Researcher: The target is the central domain of yeast transcription elongation factor TFIIS: LRDQVLKALYDVLAKESEHPPQSILHTAKAIESEMNKVNNCDTNEAAYKARYRIIYSNVISKNNPDLKHKIANGDITPEFLATCDAKDLAPAPLKQKIEEIAKQNLYNAQGATIERS

The starting binder is an antibody Fv, numbered sequentially along each chain: VH: QVQLQQSGPRLVRPSQTLSLTCAISGDSVSSKGSRWSWIRQSPSRGLEWLGRTYYKSKWYNDYAVSVKSRITVNPDTSRNQFTLQLNSVTPEDTALYYCARQLRGRNGEVLYNFDYWGQGTLVTVSS VL: QSALTQPASVSGSPGQSITISCTGTSSNIGLYNYVNWYQQHPDKAPKVLLYEVSKRPSGVSSRFSGSKSGNTASLTISGLQAEDQADYHCSSYAIRGRFVFGGGTKLTVL

Folding the sequences together gives this model.
């Protein structure tokens, strides 16, 4: 099952991608690994499959054309995909969440040089 | 033959927004085969890729992690150019800024070379 | 602090061969064959010299060659000439759509 999920994730992420195959494969492997870490395929197959369906259905959605691009470029992490609520993958909530993460990352990087942390 | 023409030197105060323009001749900013990048160069950091814009089925952007929260790269199809906006600049943003083109390879191949470069724009951030 | 490590300077005499190294990680040079080299003369923009490790664009002399092993790419210039005196930059594609550069190497031809 895990190999089938990995192939499906690769295929959908690679279609018309700006990124080379090795980069897409690396990303697909990371996503599948986090899915299995959160919901072990051998001991919790139903939850593993449910997570797969959430990710796959949103990646192919016509209503969310940016999602696979942002997955491939690292704006959306494998850890987020493995654990997020399905509603967080909708276009508006996702855009807002990515902006919040980017601002927090900049603030944390600058916080090492700023006295108010 | 492709040429990239950049605006002249800039002096910007800390905390302000840097804006640069790169005009394109011999290609279209909306060409599906082209990617439009900003790269900067400083003595302490060397060359540093900042981000890009390009058109496929829609407009896309990719940004370097170090500047992602501050950078915007926008096309201007009516003037056949693209711009860099970098917010909240500090003296560490002082550099020579280049615009550059990258061609997408065929059949999923990605070349990742920058084949045409602008002449460079010196940007100084100081009070 | 560049993502790829190059020597700060190298020198050679006309007619000699020199090699410039570029060391990265398993997330860039070690993973992909998308290593590029750029030549930059003073007050000029960089110019692509090699791409995909070892491929030369039209008009680039066969004196320039490239290779890679593990996490290290190399540019070799044979038959060194005075006009080869310039800065040389390596770059690589990195995971998640990033482009990284070396710190640059100043070549002096004596």
């Amino acid at each position: 099952l895990r190999d089938q999920v990995l192939k499906a994730l690769y295929d959908v992420l690679a279609k018309e991608s700006e990124h080379p195959p090795q980069s897409i494969l690396h990303t697909a492997k990371a996503i599948e690994s986090e899915m299995n870490k959160v919901n072990n395929c051998d001991t919790n197959e139903a939850a593993y499959k449910a997570r797969y369906r959430i990710i796959y259905s949103n990646v192919i959605s016509k209503n969310n054309p940016d999602l696979k691009h942002k997955i491939a470029n690292g704006d959306i992490t494998p850890e987020f995909l493995a654990t997020c609520d399905a509603k967080d993958l909708a276009p508006a909530p996702l855009k807002q969440k990515i902006e919040e993460i980017a601002k927090q990352n900049l603030y944390n990087a600058q916080g090492a040089t700023i006295e108010r942390s | 033959q492709v040429q990239l023409q950049q605006s002249g030197p800039r002096l910007v105060r800390p905390s302000q927004t840097l804006s640069l323009t790169c005009a394109i001749s011999g290609d279209s900013v909306s060409s599906k085969g082209s990617r439009w990048s900003w790269i900067r160069q400083s003595p302490s950091r060397g060359l540093e890729w900042l981000g890009r814009t390009y058109y496929k089925s829609k407009w896309y952007n990719d940004y370097a992690v170090s500047v992602k929260s501050r950078i915007t790269v926008n096309p201007d199809t009516s003037r056949n150019q693209f711009t860099l906006q970098l917010n909240s600049v500090t003296p560490e943003d002082t550099a020579l800024y280049y615009c550059a083109r990258q061609l997408r390879g065929r059949n999923g191949e990605v070349l990742y070379n920058f084949d045409y470069w602008g002449q460079g724009t010196l940007v100084t951030v100081s009070s | 602090q560049s993502a790829l490590t190059q020597p700060a300077s190298v020198s050679g005499s006309p007619g000699q061969s020199i090699t410039i190294s570029c060391t990265g990680t398993s997330s860039n040079i070690g993973l992909y064959n998308y290593v590029n080299w750029y030549q930059q003369h003073p007050d000029k923009a960089p110019k692509v010299l090699l791409y995909e490790v070892s491929k030369r664009p039209s008009g680039v002399s066969s004196r320039f060659s490239g290779s890679k092993s593990g996490n290290t790419a190399s540019l070799t210039i044979s038959g060194l000439q005075a006009e080869d005196q310039a800065d040389y930059h390596c770059s690589s594609y990195a995971i998640r759509g990033r482009f990284v550069f070396g710190g640059g190497t100043k070549l002096t031809v004596l």

How does it sit?

Modeller: All structures and binding effects here are a prediction model's plausible guesses, not measurements. Heavy-chain R35, R52, Y54 and R104 surround target E18, the arginines forming salt bridges. Tyrosines from both chains cover target P20. Heavy-chain K58 and K68 pair with target D66 and D75, while light-chain CDR3 reaches target H26, N73 and G74.

Researcher: What does light-chain R96→I do?

Modeller: The arginine lies against target N73 and G74. Predicted affinity is higher with isoleucine, making this the running best. I96 has no stable target contact, but the pose shifts and light-chain Y93 settles against target H19, so the benefit may be indirect.

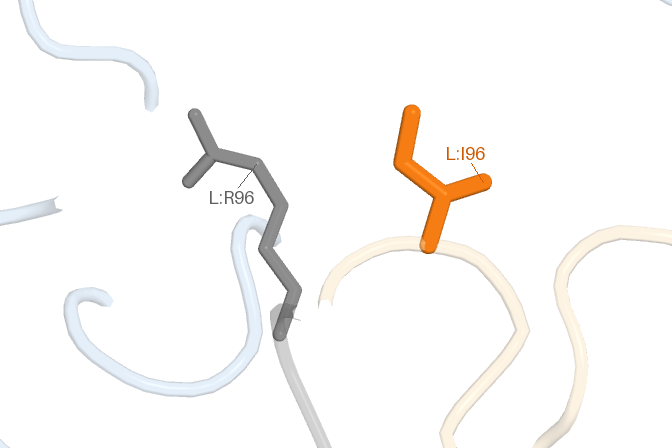
Light-chain R96→I is shown with the old side chain gray and the new orange, with no target residue (blue in close-ups) near enough to draw. In every panel, a dashed line is a polar contact in that particular model; the text follows the consensus of the predictions, so the two can differ.

Researcher: And heavy-chain R35→Y with light-chain I95→L?

Modeller: R35 salt-bridges target E18, and I95 touches target H26. Predicted binding is weaker. L95 still meets H26 and Y35 hydrogen-bonds to E18, but the pose shifts and heavy-chain R52 also loses its bridge. Lost charge pairing is a plausible cause, though the edits are not separated.

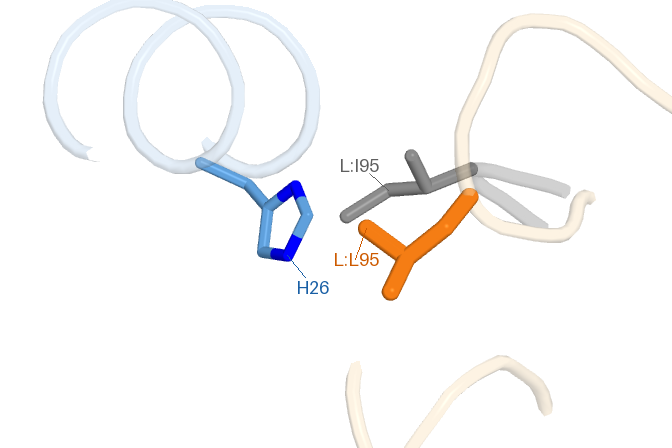
Light-chain I95→L is shown beside target H26.

Researcher: What about light-chain S26→H?

Modeller: The serine has no lasting target contact. Predicted affinity is about unchanged, so serine stays. Histidine finds no steady partner either, and the shifted pose trades contacts elsewhere.

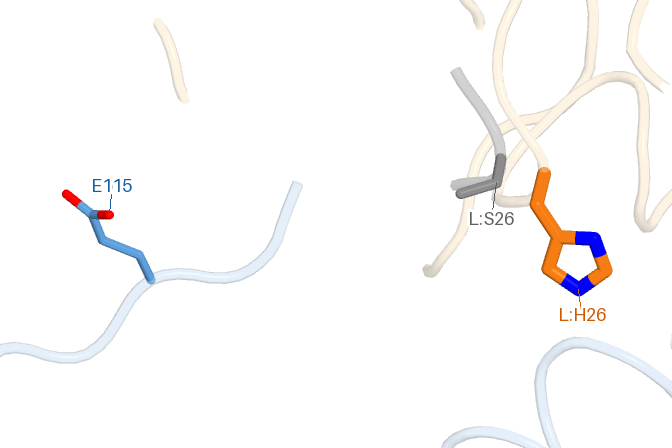
Light-chain S26→H appears with target E115.

Researcher: How do heavy-chain K56→L and Y112→H fare?

Modeller: K56 bonds to target E16's backbone and salt-bridges E18; Y112 bonds to target E18's backbone and covers P20. Predicted binding is far weaker. No reliable pose emerges, so the new contacts are unknown. Disturbing two grips on one loop may be responsible.

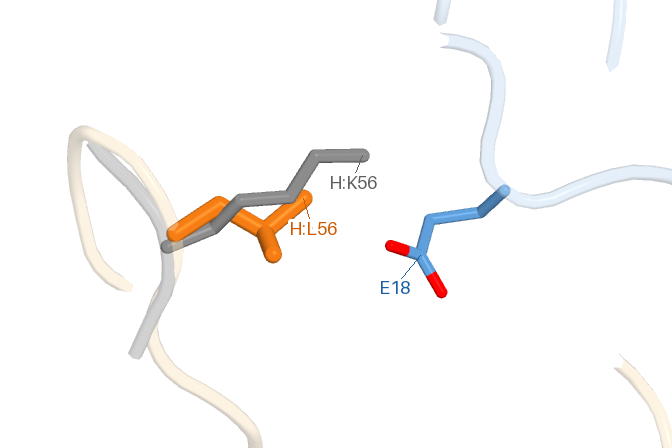
Heavy-chain K56→L is drawn near target E18.

Researcher: What of light-chain I96→Y with R98→F?

Modeller: I96 has no steady partner, while R98 hydrogen-bonds to target N73. This variant has higher predicted affinity and becomes the running best. Y96 hydrogen-bonds to target T27 and lies over N73 and G74, and F98 meets target H19 and N73. The rings probably cover this largely uncharged patch better, though neither earns the credit alone.

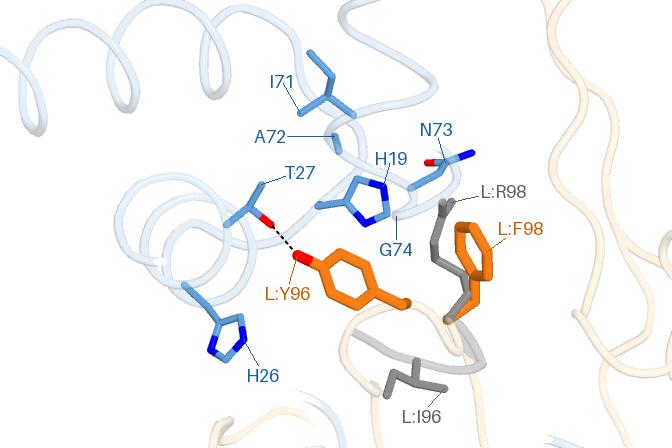
Light-chain I96→Y and R98→F appear among target H19, T27, N73 and G74.

Researcher: And heavy-chain Q102→S with light-chain I95→L?

Modeller: Q102 makes no stable target contact, and I95 touches target H26. Predicted binding hardly changes, so neither edit is kept. S102 remains uninvolved and L95 meets target S23 and H26, apparently doing isoleucine's job.

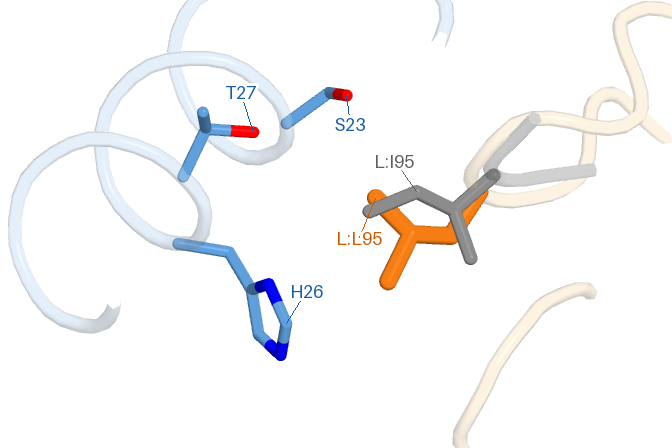
Light-chain I95→L is shown with target S23, H26 and T27.

Researcher: What does heavy-chain V110→L do?

Modeller: Valine has no consistent contact with the target. Predicted affinity stays level, and the running best stands. The longer leucine reaches target E18, but light-chain Y32 loses its packing against target S23, perhaps offsetting that.

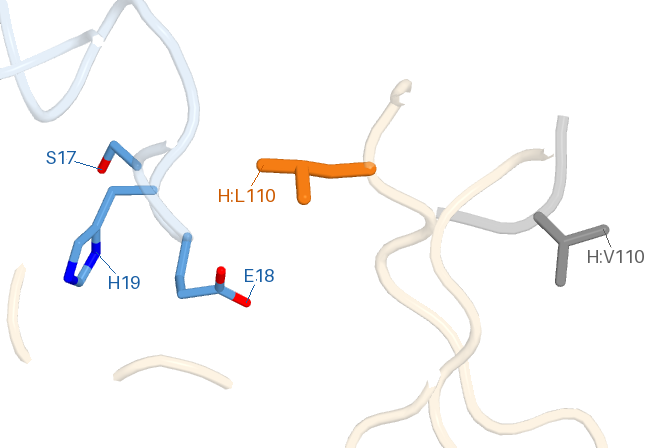
Heavy-chain V110→L appears beside target S17, E18 and H19.

Researcher: And heavy-chain Y112→F?

Modeller: In the running best, this tyrosine rests on target P20. Removing its hydroxyl gives weaker predicted binding. Phenylalanine keeps that contact, so local packing does not explain the loss. Elsewhere, light-chain Y32 and Y96 lose hydrogen bonds to target S23 and T27, though light-chain Y93 gains one to S23.

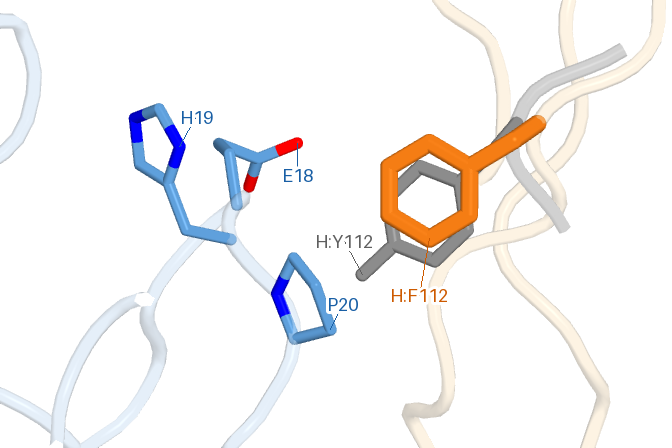
Heavy-chain Y112→F is drawn with target E18, H19 and P20.

Researcher: What about light-chain I95→L with Y96→R?

Modeller: I95 touches target H26, and Y96 engages target T27, N73 and G74. Predicted affinity is similar, and neither edit carries forward. L95 moves to target H19 and N73, while R96 bonds to target G74's backbone. Arginine's suitability here may depend on its neighbours.

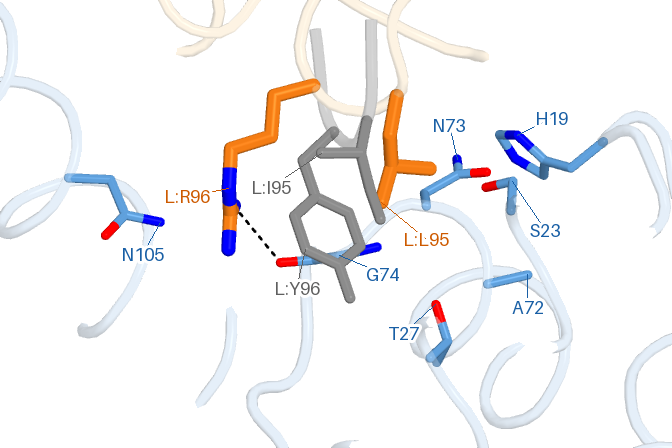
Light-chain I95→L and Y96→R appear with target H19, T27, N73 and G74.

Researcher: And heavy-chain Y112→F together with light-chain I95→L?

Modeller: The old residues touch target P20 and H26, respectively. Predicted binding roughly matches the running best, which stays. Both contacts survive and L95 adds target S23, possibly compensating for the cost of phenylalanine alone.

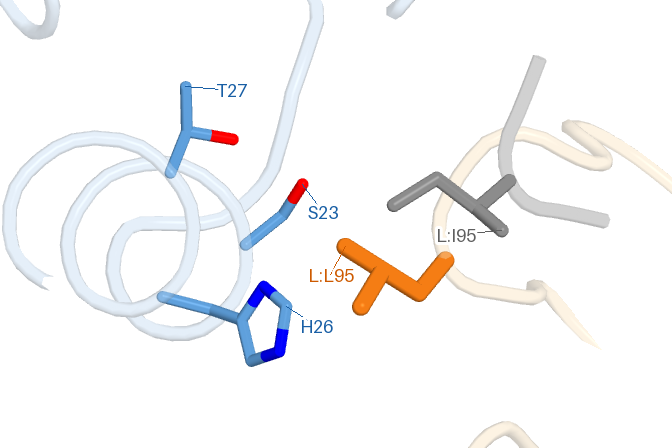
Light-chain I95→L is drawn beside target S23, H26 and T27.

Researcher: How does heavy-chain R104→Y fare?

Modeller: R104 forms a salt bridge with target E18. Predicted affinity is lower with tyrosine. It only grazes E18, suggesting that a neutral ring cannot replace the positive charge.

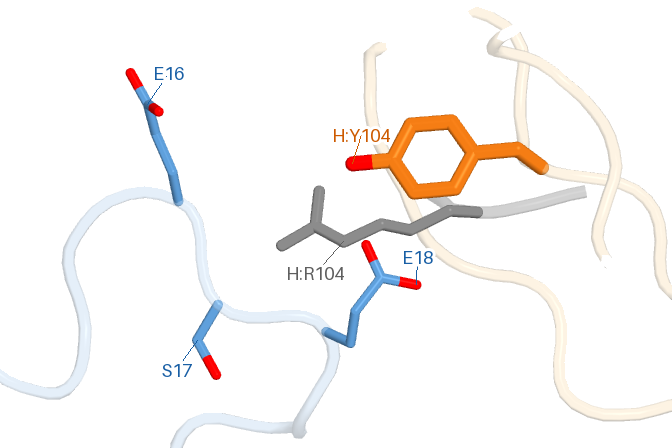
Heavy-chain R104→Y is shown near target E16, S17 and E18.

Researcher: What about heavy-chain Y112→H alone?

Modeller: Y112 covers target P20. The edit leaves predicted binding weaker. Histidine scarcely reaches target E18 and P20, and several light-chain contacts disappear. Its smaller, more polar ring probably covers proline less well.

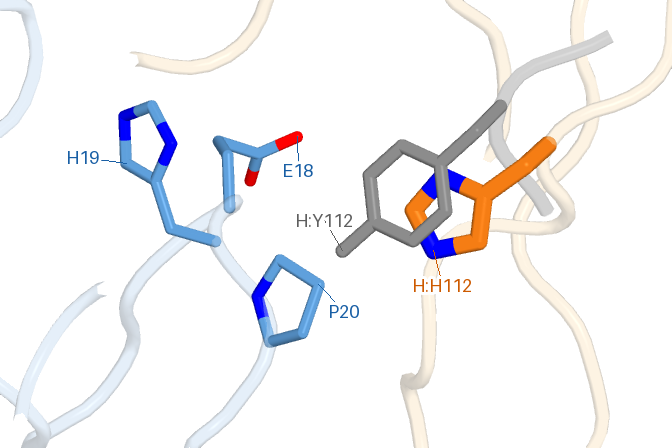
Heavy-chain Y112→H appears with target E18, H19 and P20.

Researcher: And heavy-chain V110→L with light-chain L31→E?

Modeller: V110 lacks a steady partner, and L31 leans on target Q22. Predicted binding is stronger, so both edits enter the running best. In a shifted pose, L110 touches target E18 and P20, E31's backbone hydrogen-bonds to target Q22, and heavy-chain R52 regains its E18 bridge. Since leucine alone made no difference, the gain likely comes from glutamate or the combination.

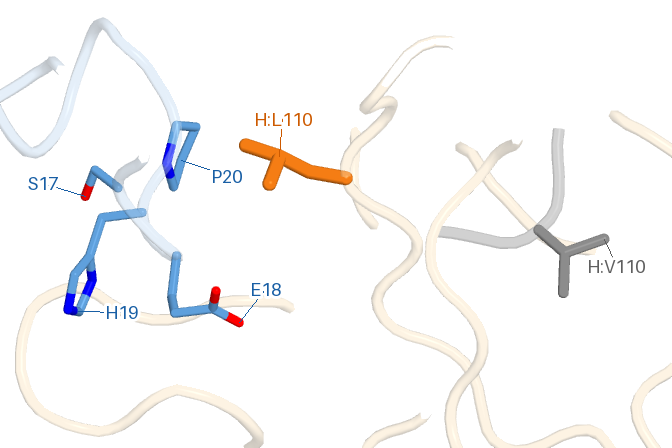
Heavy-chain V110→L is drawn with target S17, E18, H19 and P20.

Researcher: What of heavy-chain K58→S with light-chain N33→D?

Modeller: K58 touches target P65 and salt-bridges D66; N33 has no stable target contact. Predicted affinity barely moves, and neither edit is kept. Neither new residue engages the target, but the shifted heavy chain picks up target A102 and N105, perhaps compensating.

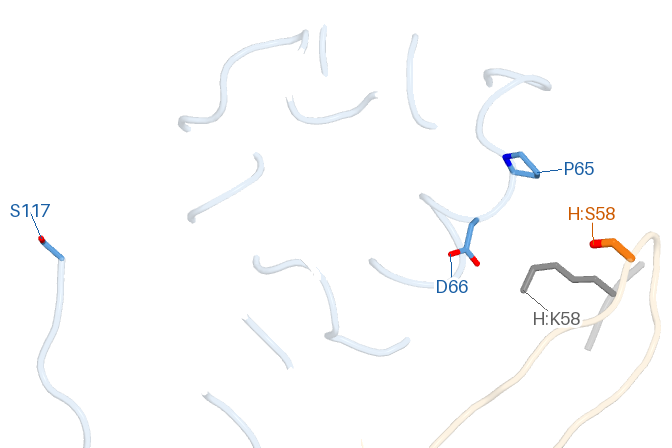
Heavy-chain K58→S is shown with target P65, D66 and S117.

Researcher: And heavy-chain K58→S with Y112→F?

Modeller: K58 holds target P65 and D66, while Y112 now bonds to target E18's backbone besides covering P20. Predicted binding is about the same, leaving the running best in place. S58 loses both contacts and F112 keeps only P20. New heavy-chain contacts with target A102, N105 and I114 may balance the losses.

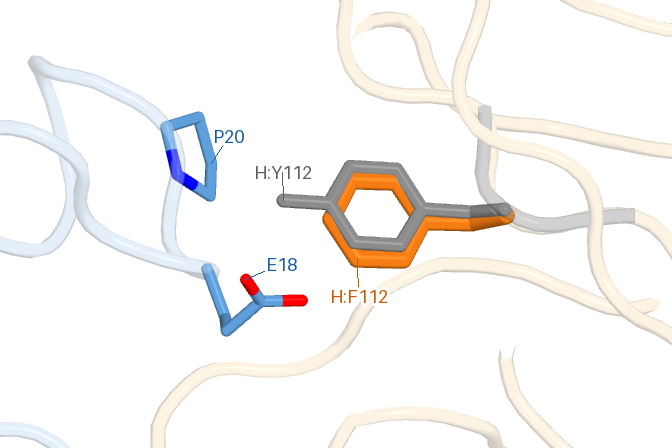
Heavy-chain Y112→F appears beside target E18 and P20.

Researcher: Which design is best overall?

Modeller: The one carrying heavy-chain V110→L and light-chain L31→E, R96→Y and R98→F. Its interface is confidently modelled, and predicted binding is far stronger than at the start: VH: QVQLQQSGPRLVRPSQTLSLTCAISGDSVSSKGSRWSWIRQSPSRGLEWLGRTYYKSKWYNDYAVSVKSRITVNPDTSRNQFTLQLNSVTPEDTALYYCARQLRGRNGELLYNFDYWGQGTLVTVSS VL: QSALTQPASVSGSPGQSITISCTGTSSNIGEYNYVNWYQQHPDKAPKVLLYEVSKRPSGVSSRFSGSKSGNTASLTISGLQAEDQADYHCSSYAIYGFFVFGGGTKLTVL

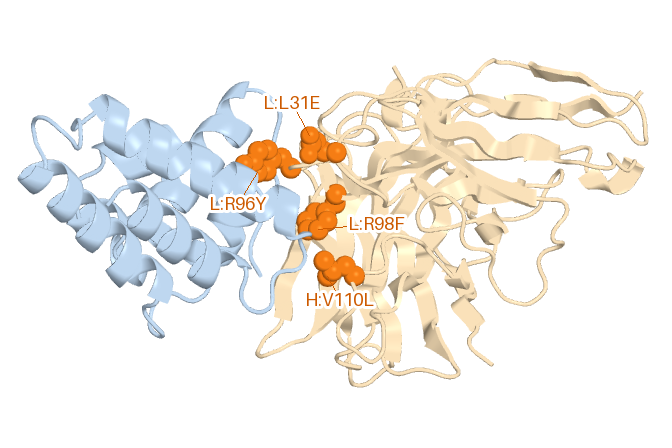
The final complex shows the target in pale blue and the binder in pale orange, with changed side chains as orange spheres.

Researcher: What does this target want from a binder?

Modeller: The predictions favor positive charge around target E18, from heavy-chain R35, R52, K56 and R104, although only R104 is edited alone. Target P20 suits aromatic cover from heavy-chain Y112 and light-chain Y32, Y34 and Y93. Light-chain Y96 and F98 are favored as an aromatic pair near target H19, T27 and N73, as is hydrophobic heavy-chain L110 combined with light-chain E31.

Heavy-chain K58's salt bridge appears dispensable, and light-chain position 95 generally tolerates leucine. The predictions argue against trading the charges around target E18 for neutral side chains, and against histidine at heavy-chain 112, where even phenylalanine only breaks even alongside another edit.